# Side-chain changes in a minibinder against a Clostridium transposase

The target is the transposase IS200 like protein from Clostridium.

Target sequence: MPRKNRLWREGSILHITVRGNRKEDIFKSQEDYCVYLRNLQHSIKFYNNEFEILSYCLMTNHIHLQIETKKVHIKKLMGKINTFYAKYFNNKYDYHGHLFQGRYGSQIIDSDSYILEASRYISLNPVRANIVKKPEDYEWSSYPMLIGKRKEKLINSDRILSYFIQSRKRELYRMYVESAIR

Starting binder sequence: SRPRETRRRINEFLARVAIEKMAVNYRAGGEGSAEYRNLRRLLKAILPNRPTNEEFRQIVIAA

A model of the two together, with the target as the first chain:
Amino acid sequence: MPRKNRLWREGSILHITVRGNRKEDIFKSQEDYCVYLRNLQHSIKFYNNEFEILSYCLMTNHIHLQIETKKVHIKKLMGKINTFYAKYFNNKYDYHGHLFQGRYGSQIIDSDSYILEASRYISLNPVRANIVKKPEDYEWSSYPMLIGKRKEKLINSDRILSYFIQSRKRELYRMYVESAIR
Amino acid sequence: SRPRETRRRINEFLARVAIEKMAVNYRAGGEGSAEYRNLRRLLKAILPNRPTNEEFRQIVIAA
């Protein structure tokens, strides 16, 4: 039996995935996205900023988060936000069942190049899913903030952008991400 | 795992991407292309030897 890819160790940077059960939608309206993001922000504050969001993308039926952790286990954050959101969703839509497929998937990002590759993968998800032609047009990802088209909120871009010359970092990050579009 | 090495590799990759884009824009509008000139400024920021405008022109013509 393959082990679940839900590793964590103190100080790790993670690529977190959360999926709707049976590929069903997790978000059905703009309010749903806002509730998830607001609760994520409140939960990070509850844990005394022991978690920093580096990048994210909220797709209709799954979620990608790139999170830097300190001393608190990632399972506490994910348990808190997903339990709250599932209760919200069940109440709003009269849903009877488990909204999420399991708890979450987790992969440790253990190199500088992987930090960049994960952020690019997350940023391009809406393009790969044919939801938008340009990644900056997807409102429910951090990409517009990472390239400076939207005020930075919830995320801390410093780790991702540190790999680029400071004076042109957002433009170079944009070029890095969008070079992977054919 | 090494920030300096990663930065160097990223800059090398981005230089190649930028030169290819510069060549496309130069063929379309020469020195008059605003995107060509913007990419030239970008490459001057990431390349340690800071090629001259004429050197960039020769590079993109050869590409």
């Amino acid at each position: 039996m393959p082990r679940k890819n839900r590793l964590w160790r103190e100080g790790s940077i993670l690529h977190i995935t959360v999926r709707g059960n049976r590929k069903e939608d997790i978000f059905k309206s703009q309010e749903d996205y806002c509730v998830y993001l607001r609760n994520l922000q409140h939960s990070i504050k509850f844990y005394n900023n022991e978690f920093e969001i580096l990048s994210y993308c909220l797709m209709t039926n799954h979620i990608h988060l790139q999170i830097e952790t300190k001393k608190v286990h990632i399972k506490k954050l994910m348990g808190k936000i997903n339990t709250f959101y599932a209760k919200y969703f069940n109440n709003k839509y009269d849903y009877h069942g488990h909204l999420f497929q399991g708890r979450y998937g987790s992969q440790i990002i253990d190199s500088d190049s992987y930090i960049l590759e994960a952020s690019r993968y997350i940023s391009l998800n809406p393009v790969r899913a044919n939801i938008v032609k340009k990644p900056e047009d997807y409102e429910w990802s951090s990409y517009p903030m990472l390239i400076g088209k939207r005020k930075e909120k919830l995320i801390n871009s410093d780790r991702i952008l540190s790999y680029f010359i400071q004076s042109r970092k957002r433009e170079l990050y944009r070029m890095y991400v969008e070079s992977a579009i054919r | 795992s090494r920030p300096r090495e990663t930065r160097r590799r990223i800059n090398e990759f981005l230089a190649r991407v930028a030169i290819e884009k510069m060549a496309v824009n130069y063929r379309a509008g020469g020195e008059g292309s605003a995107e060509y000139r913007n990419l030239r400024r970008l490459l001057k920021a990431i390349l340690p030897n800071r090629p001259t405008n004429e050197e960039f022109r020769q590079i993109v013509i050869a590409a």

Every structure and binding outcome here comes from computation rather than experiment.

## I46V

Introduced into the starting binder, I46V is a predicted setback for binding. I46, on helix 2, rests against the target's I165 and L172. Valine reaches both but is a carbon shorter, so it probably fills this hydrophobic patch less completely. Isoleucine stays.

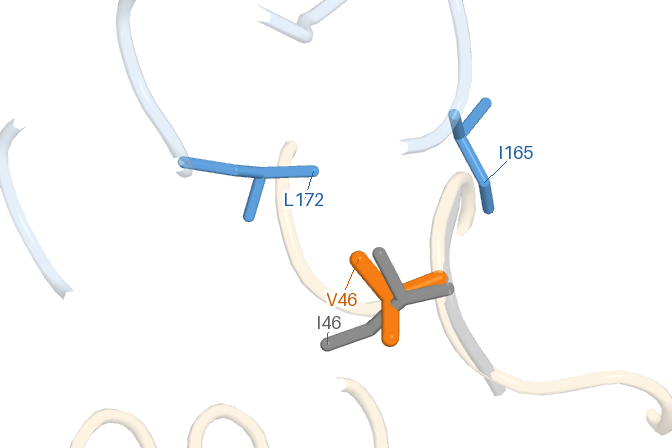
I46V beside target I165 and L172, with the old side chain in gray, the new one in orange and target residues in blue. Only one of the repeated predictions is pictured each time, with dashes for its possible hydrogen bonds; the description keeps to bonds found in a majority of the models.

## S1N and A45W

With S1N and A45W, the candidate is predicted to bind more loosely than the starting design. The binder's S1 grazes target S111 and D112, whereas asparagine finds no lasting partner. On helix 2, tryptophan turns A45's glancing contact with target I165 and R168 into real packing. That added contact does not translate into a gain for the pair, and neither mutation is kept.

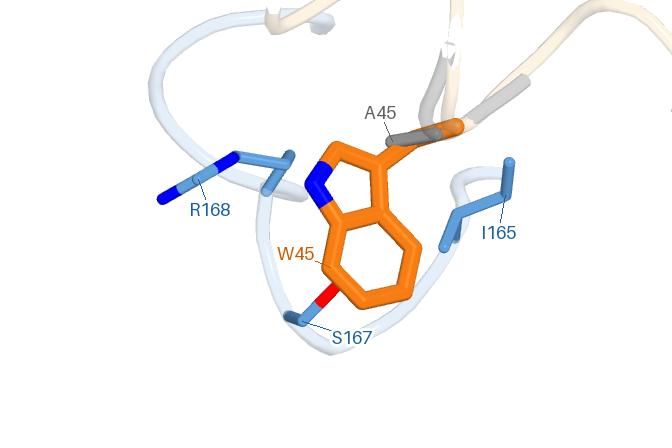
A45W with target I165, S167 and R168.

## I10L

The takeaway for I10L is that predicted binding improves. From helix 1, isoleucine sits among the target's L116, F164 and Y176. Leucine keeps those partners and also reaches Y163. The two side chains are the same size, so moving the branch away from the backbone probably gives a better fit to this largely aromatic surface, and leucine also tends to suit a helix.

Elsewhere, the binder's R41 now lies near the target's R168, bringing positive charges together. The I10L candidate becomes the best design so far.

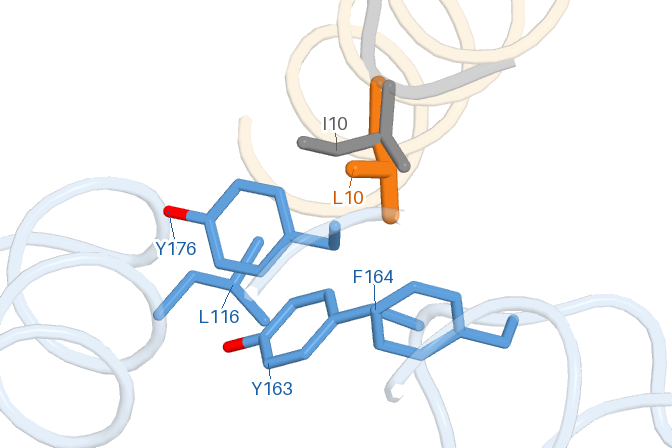
I10L among target L116, Y163, F164 and Y176.

## N11F and L42V

For N11F with L42V, predicted affinity falls far below that of the best design so far. N11 has no stable contact with the target, but L42, on helix 2, lies against target R168, E171, L172 and M175. The candidate cannot be placed reliably, so there are no new contacts to read. Valine may be too short for that site, though the phenylalanine could also be responsible. Both are dropped.

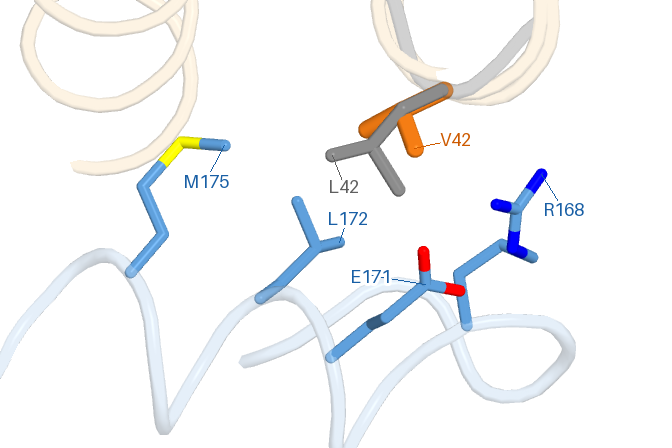
L42V laid onto the earlier design's pose, with target R168, E171, L172 and M175.

## R7K

Once R7K is made, the binder is expected to grip far more loosely than the best design so far. R7, on helix 1, hydrogen bonds to the backbone of target S162 and leans on Y163. With lysine, no convincing bound arrangement emerges. The positive charge is preserved, which suggests that arginine's reach or its flat guanidinium group matters in this background. Arginine stays.

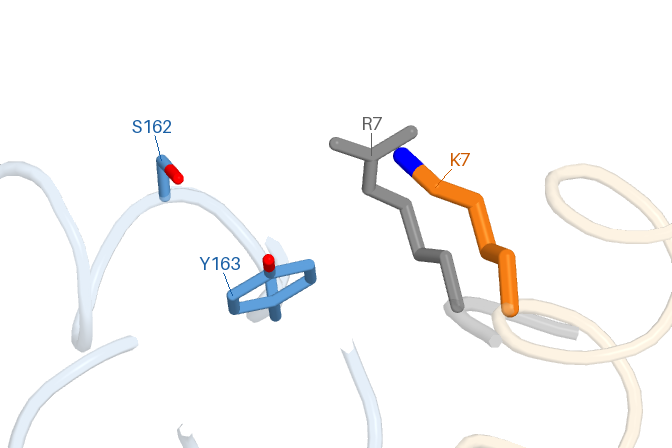
R7K superimposed on the earlier design's pose, beside target S162 and Y163.

## A18F

In this binder, A18F is a large setback for predicted binding. In the starting complex, this helix 1 alanine sits against the target's M175. Where a methyl group already touches, a phenyl ring may have no room, although the candidate's placement is too uncertain to confirm a clash. Alanine is retained.

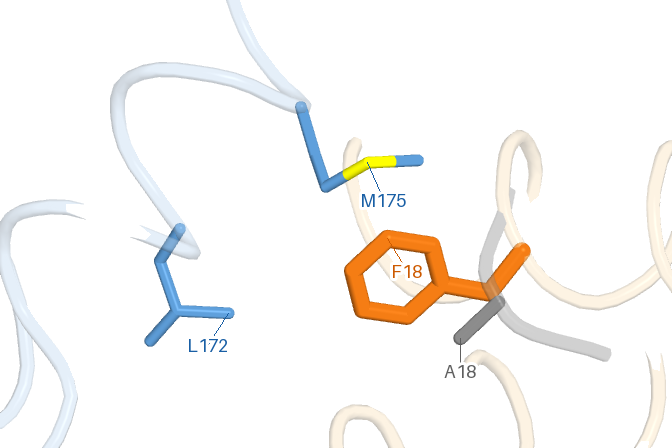
A18F near target L172 and M175.

## F13L and L42Y

As for F13L with L42Y, the modelled binding is much looser than in the best design so far. The binder's F13 lies against target Y176 and S179, and L42 occupies the patch around target L172. The candidate has no dependable docked position. Losing an aromatic partner for Y176 could hurt, as could forcing a bulky ring into the leucine's place, but the effects cannot be separated. Neither mutation is kept.

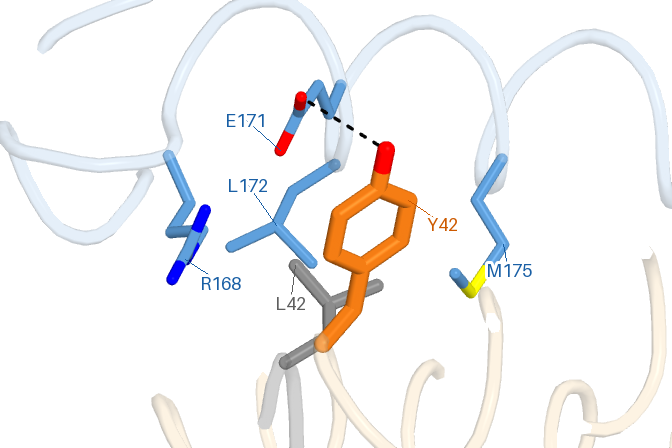
L42Y with target R168, E171, L172 and M175.

## T6Y and L14F

With T6Y and L14F, predicted binding deteriorates sharply. On helix 1, T6 meets target D112 and Y163, while L14 nestles among F164, L172, M175 and Y176. Both mutations put large rings where smaller side chains already make contact. Crowding is plausible, but there is no trustworthy complex to show it, and the best design so far stands.

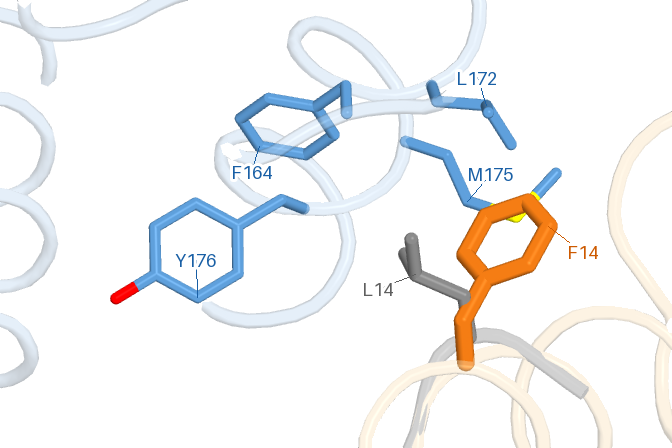
L14F overlaid on the earlier design's pose, among target F164, L172, M175 and Y176.

## R2G and R41E

Computed affinity for R2G with R41E is an improvement over the best design so far. Binder position 2, in the N-terminal loop, only brushes target D112 as either arginine or glycine. On helix 2, R41E removes the like charge next to target R168.

The glutamate makes only marginal contact with R168, so relief of repulsion is a likelier explanation than a salt bridge, though R2G may contribute too. The gain comes despite the binder's N38 losing its hydrogen bond to target E171. Both mutations are carried forward alongside I10L.

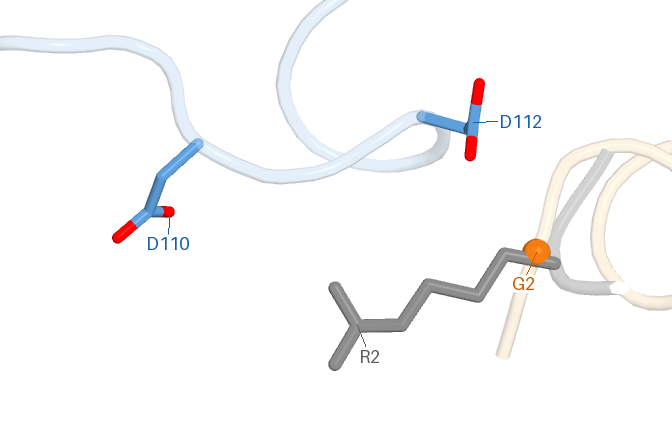
R2G near target D110 and D112.

## R7K in the presence of G2 and E41

Once R7K is made in this background, the binder is predicted to grip about as tightly as the best design so far. Lysine still rests on target Y163 but gives up the hydrogen bond to the S162 backbone. The contacts do not explain why a mutation that was so costly earlier is tolerated here. It is not adopted.

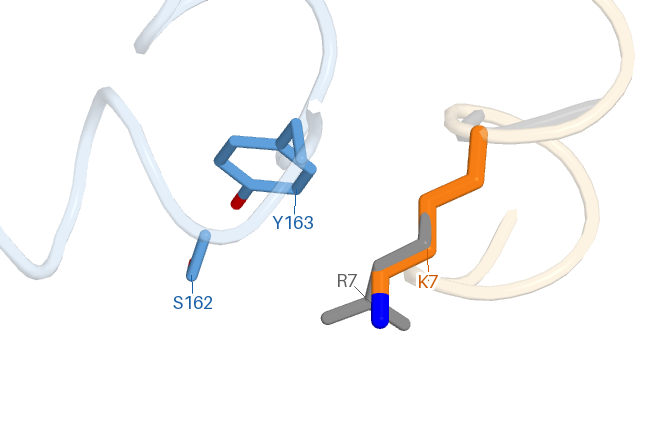
R7K beside target S162 and Y163.

## A45M

Introduced on its own, A45M is a neutral change for predicted binding. Alanine skims the target's I165, S167 and R168. Methionine settles against R168, and the hydrogen bond from binder N38 to target E171 returns. As in the tryptophan candidate, more contact at position 45 brings no advantage, perhaps because it lies at the edge of the interface. Alanine stays.

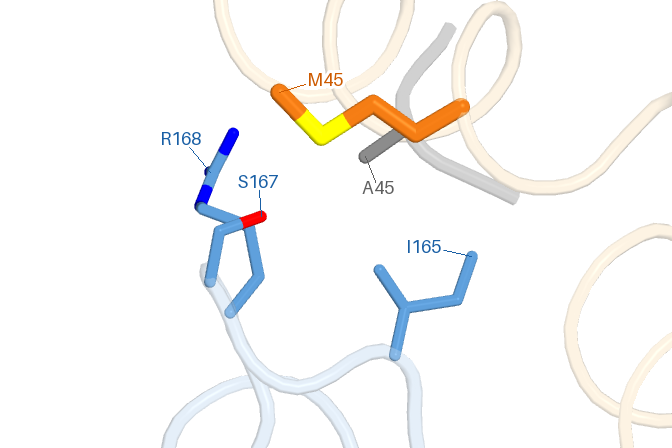
A45M with target I165, S167 and R168.

## F56V

With F56V, the candidate is predicted to bind more tightly than the best design so far. Position 56 is on helix 3, and neither side chain makes sustained contact with the target. Binder N38 regains its hydrogen bond to target E171, but that also happens with A45M without benefit, so the contacts do not settle the cause. An indirect effect on how the binder's helices pack is possible. F56V is carried forward.

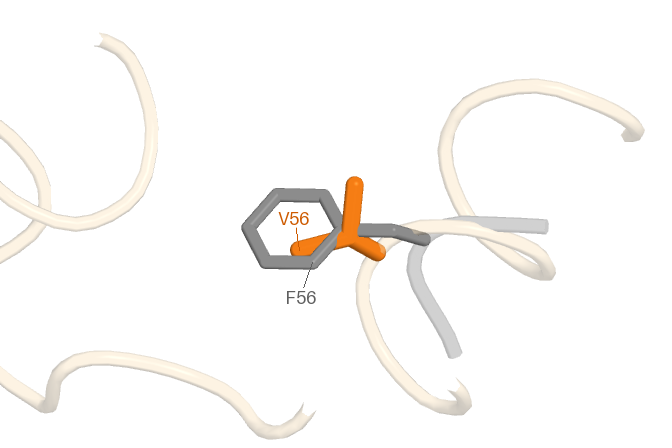
F56V, with no target residue close enough to be drawn.

## L14M and L42Y

The upshot of L14M with L42Y is that predicted binding deteriorates greatly. Methionine keeps L14's contacts with target L172, M175 and Y176 but loses F164. Tyrosine at 42 holds on to target L172 while trading R168 and E171 for I165.

The disturbance spreads. Binder R7 comes off target Y163, and N38 exchanges its hydrogen bonds to target R168 and E171 for a backbone hydrogen bond with R168. New packing between binder K21 and target M175 does not make up the difference. The leucines seem to seat the two helices better than this pair does, and both stay.

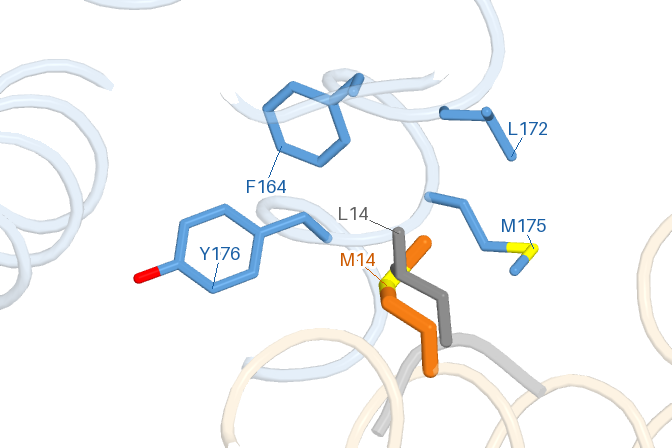
L14M among target F164, L172, M175 and Y176.

## P3H and L42E

Predicted affinity for P3H with L42E declines from the best design so far. P3 simply rests on target D112, whereas histidine makes a backbone hydrogen bond with D112, hydrogen bonds to S162 and lies against S162 and Y163. Glutamate at 42 forms a salt bridge with target R168 and touches L172 and M175, but no longer E171.

Meanwhile, binder R7 loses its bond to the target's S162 backbone, and N38 loses its bond to E171. Those losses, or the cost of putting a carboxylate against hydrophobic side chains, may outweigh the new polar contacts. Neither mutation is kept.

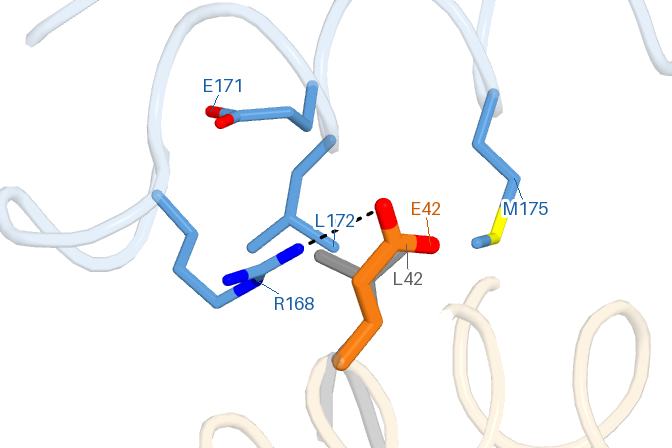
L42E with target R168, E171, L172 and M175.

## R7V

Once R7V is made, the modelled grip is far looser than that of the best design so far. Valine still touches target Y163, but its side chain cannot hydrogen bond to the S162 backbone, and the binder shifts on the target. Contact with Y163 alone appears insufficient here, so arginine is retained.

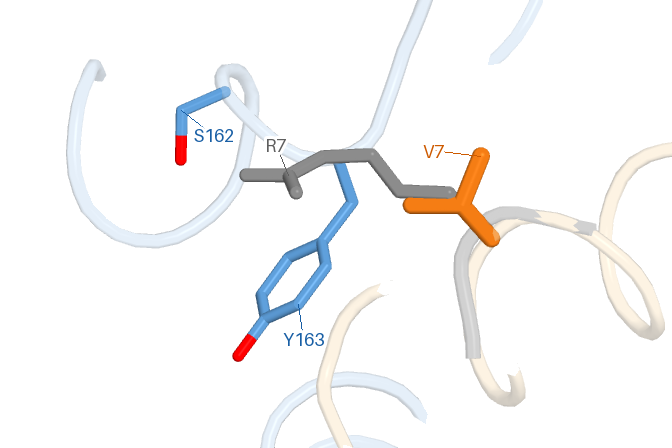
R7V beside target S162 and Y163.

## R7K in the presence of V56

Introduced into the binder that now carries V56, R7K is a major predicted setback. Arginine's contacts with target S162 and Y163 give way to a complex too uncertain to interpret. Lysine's earlier tolerance may depend on the surrounding sequence or reflect variability in the prediction. The mutation is set aside.

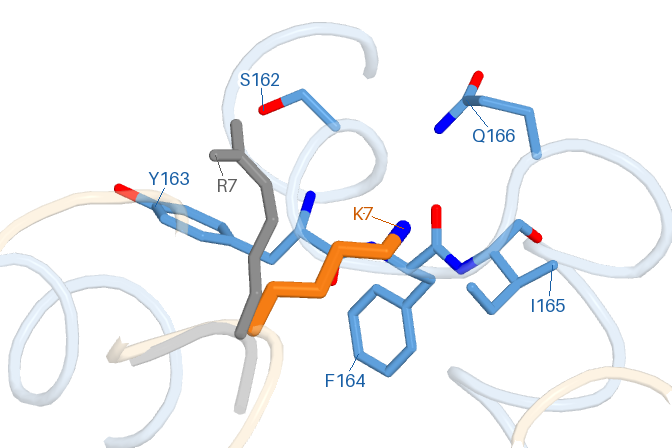
R7K laid onto the earlier design's pose, with target S162, Y163, F164, I165 and Q166.

## R7Q

As for R7Q, the candidate is predicted to bind far more loosely than the best design so far. Glutamine can donate hydrogen bonds, but it is shorter than arginine and uncharged, and may be unable to reach the target's S162 backbone while covering Y163. No reliable bound structure is available to check this. Arginine stays.

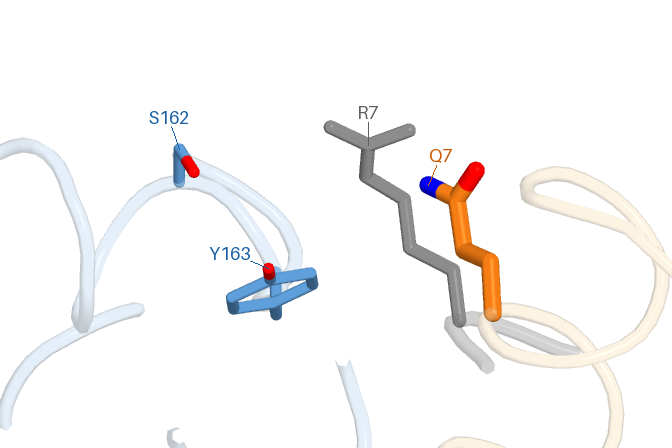
R7Q superimposed on the earlier design's pose, beside target S162 and Y163.

## The overall best design

The best design combines R2G, I10L, R41E and F56V. It is predicted to bind far better than the starting binder, and its interface is modelled with confidence.

Final binder sequence: SGPRETRRRLNEFLARVAIEKMAVNYRAGGEGSAEYRNLRELLKAILPNRPTNEEVRQIVIAA

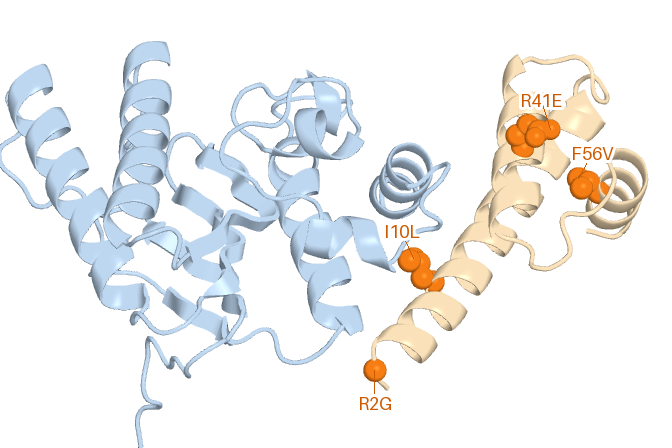
The whole final complex, with the target in pale blue, the binder in pale orange and side chains that differ from the start as orange spheres.

## What this target wants from a binder

The predictions favor a closely fitted hydrophobic face on helix 1. Leucine at 10 meets target L116, Y163, F164 and Y176, and leucine at 14 meets F164, L172, M175 and Y176. Binder F13 and V17 extend this face toward target S179, while P3 and T6 cover target D112. Position 7 is best served by arginine, which bonds to the target's S162 backbone and lies on Y163.

On helix 2, the predictions favor leucine at 42 and isoleucine at 46 against target L172, with asparagine at 38 hydrogen bonding to R168 and E171. Position 41 probably does better without a positive charge near target R168. Away from the interface, valine is preferred to phenylalanine at 56.

The changes to avoid are replacing R7, shortening I46 and putting a large ring at 18. Every candidate that alters L14 or L42 also fares worse, although always with a second mutation present. Extra bulk at 45 brings no predicted gain, and new polar contacts are no guarantee of one when existing contacts are lost.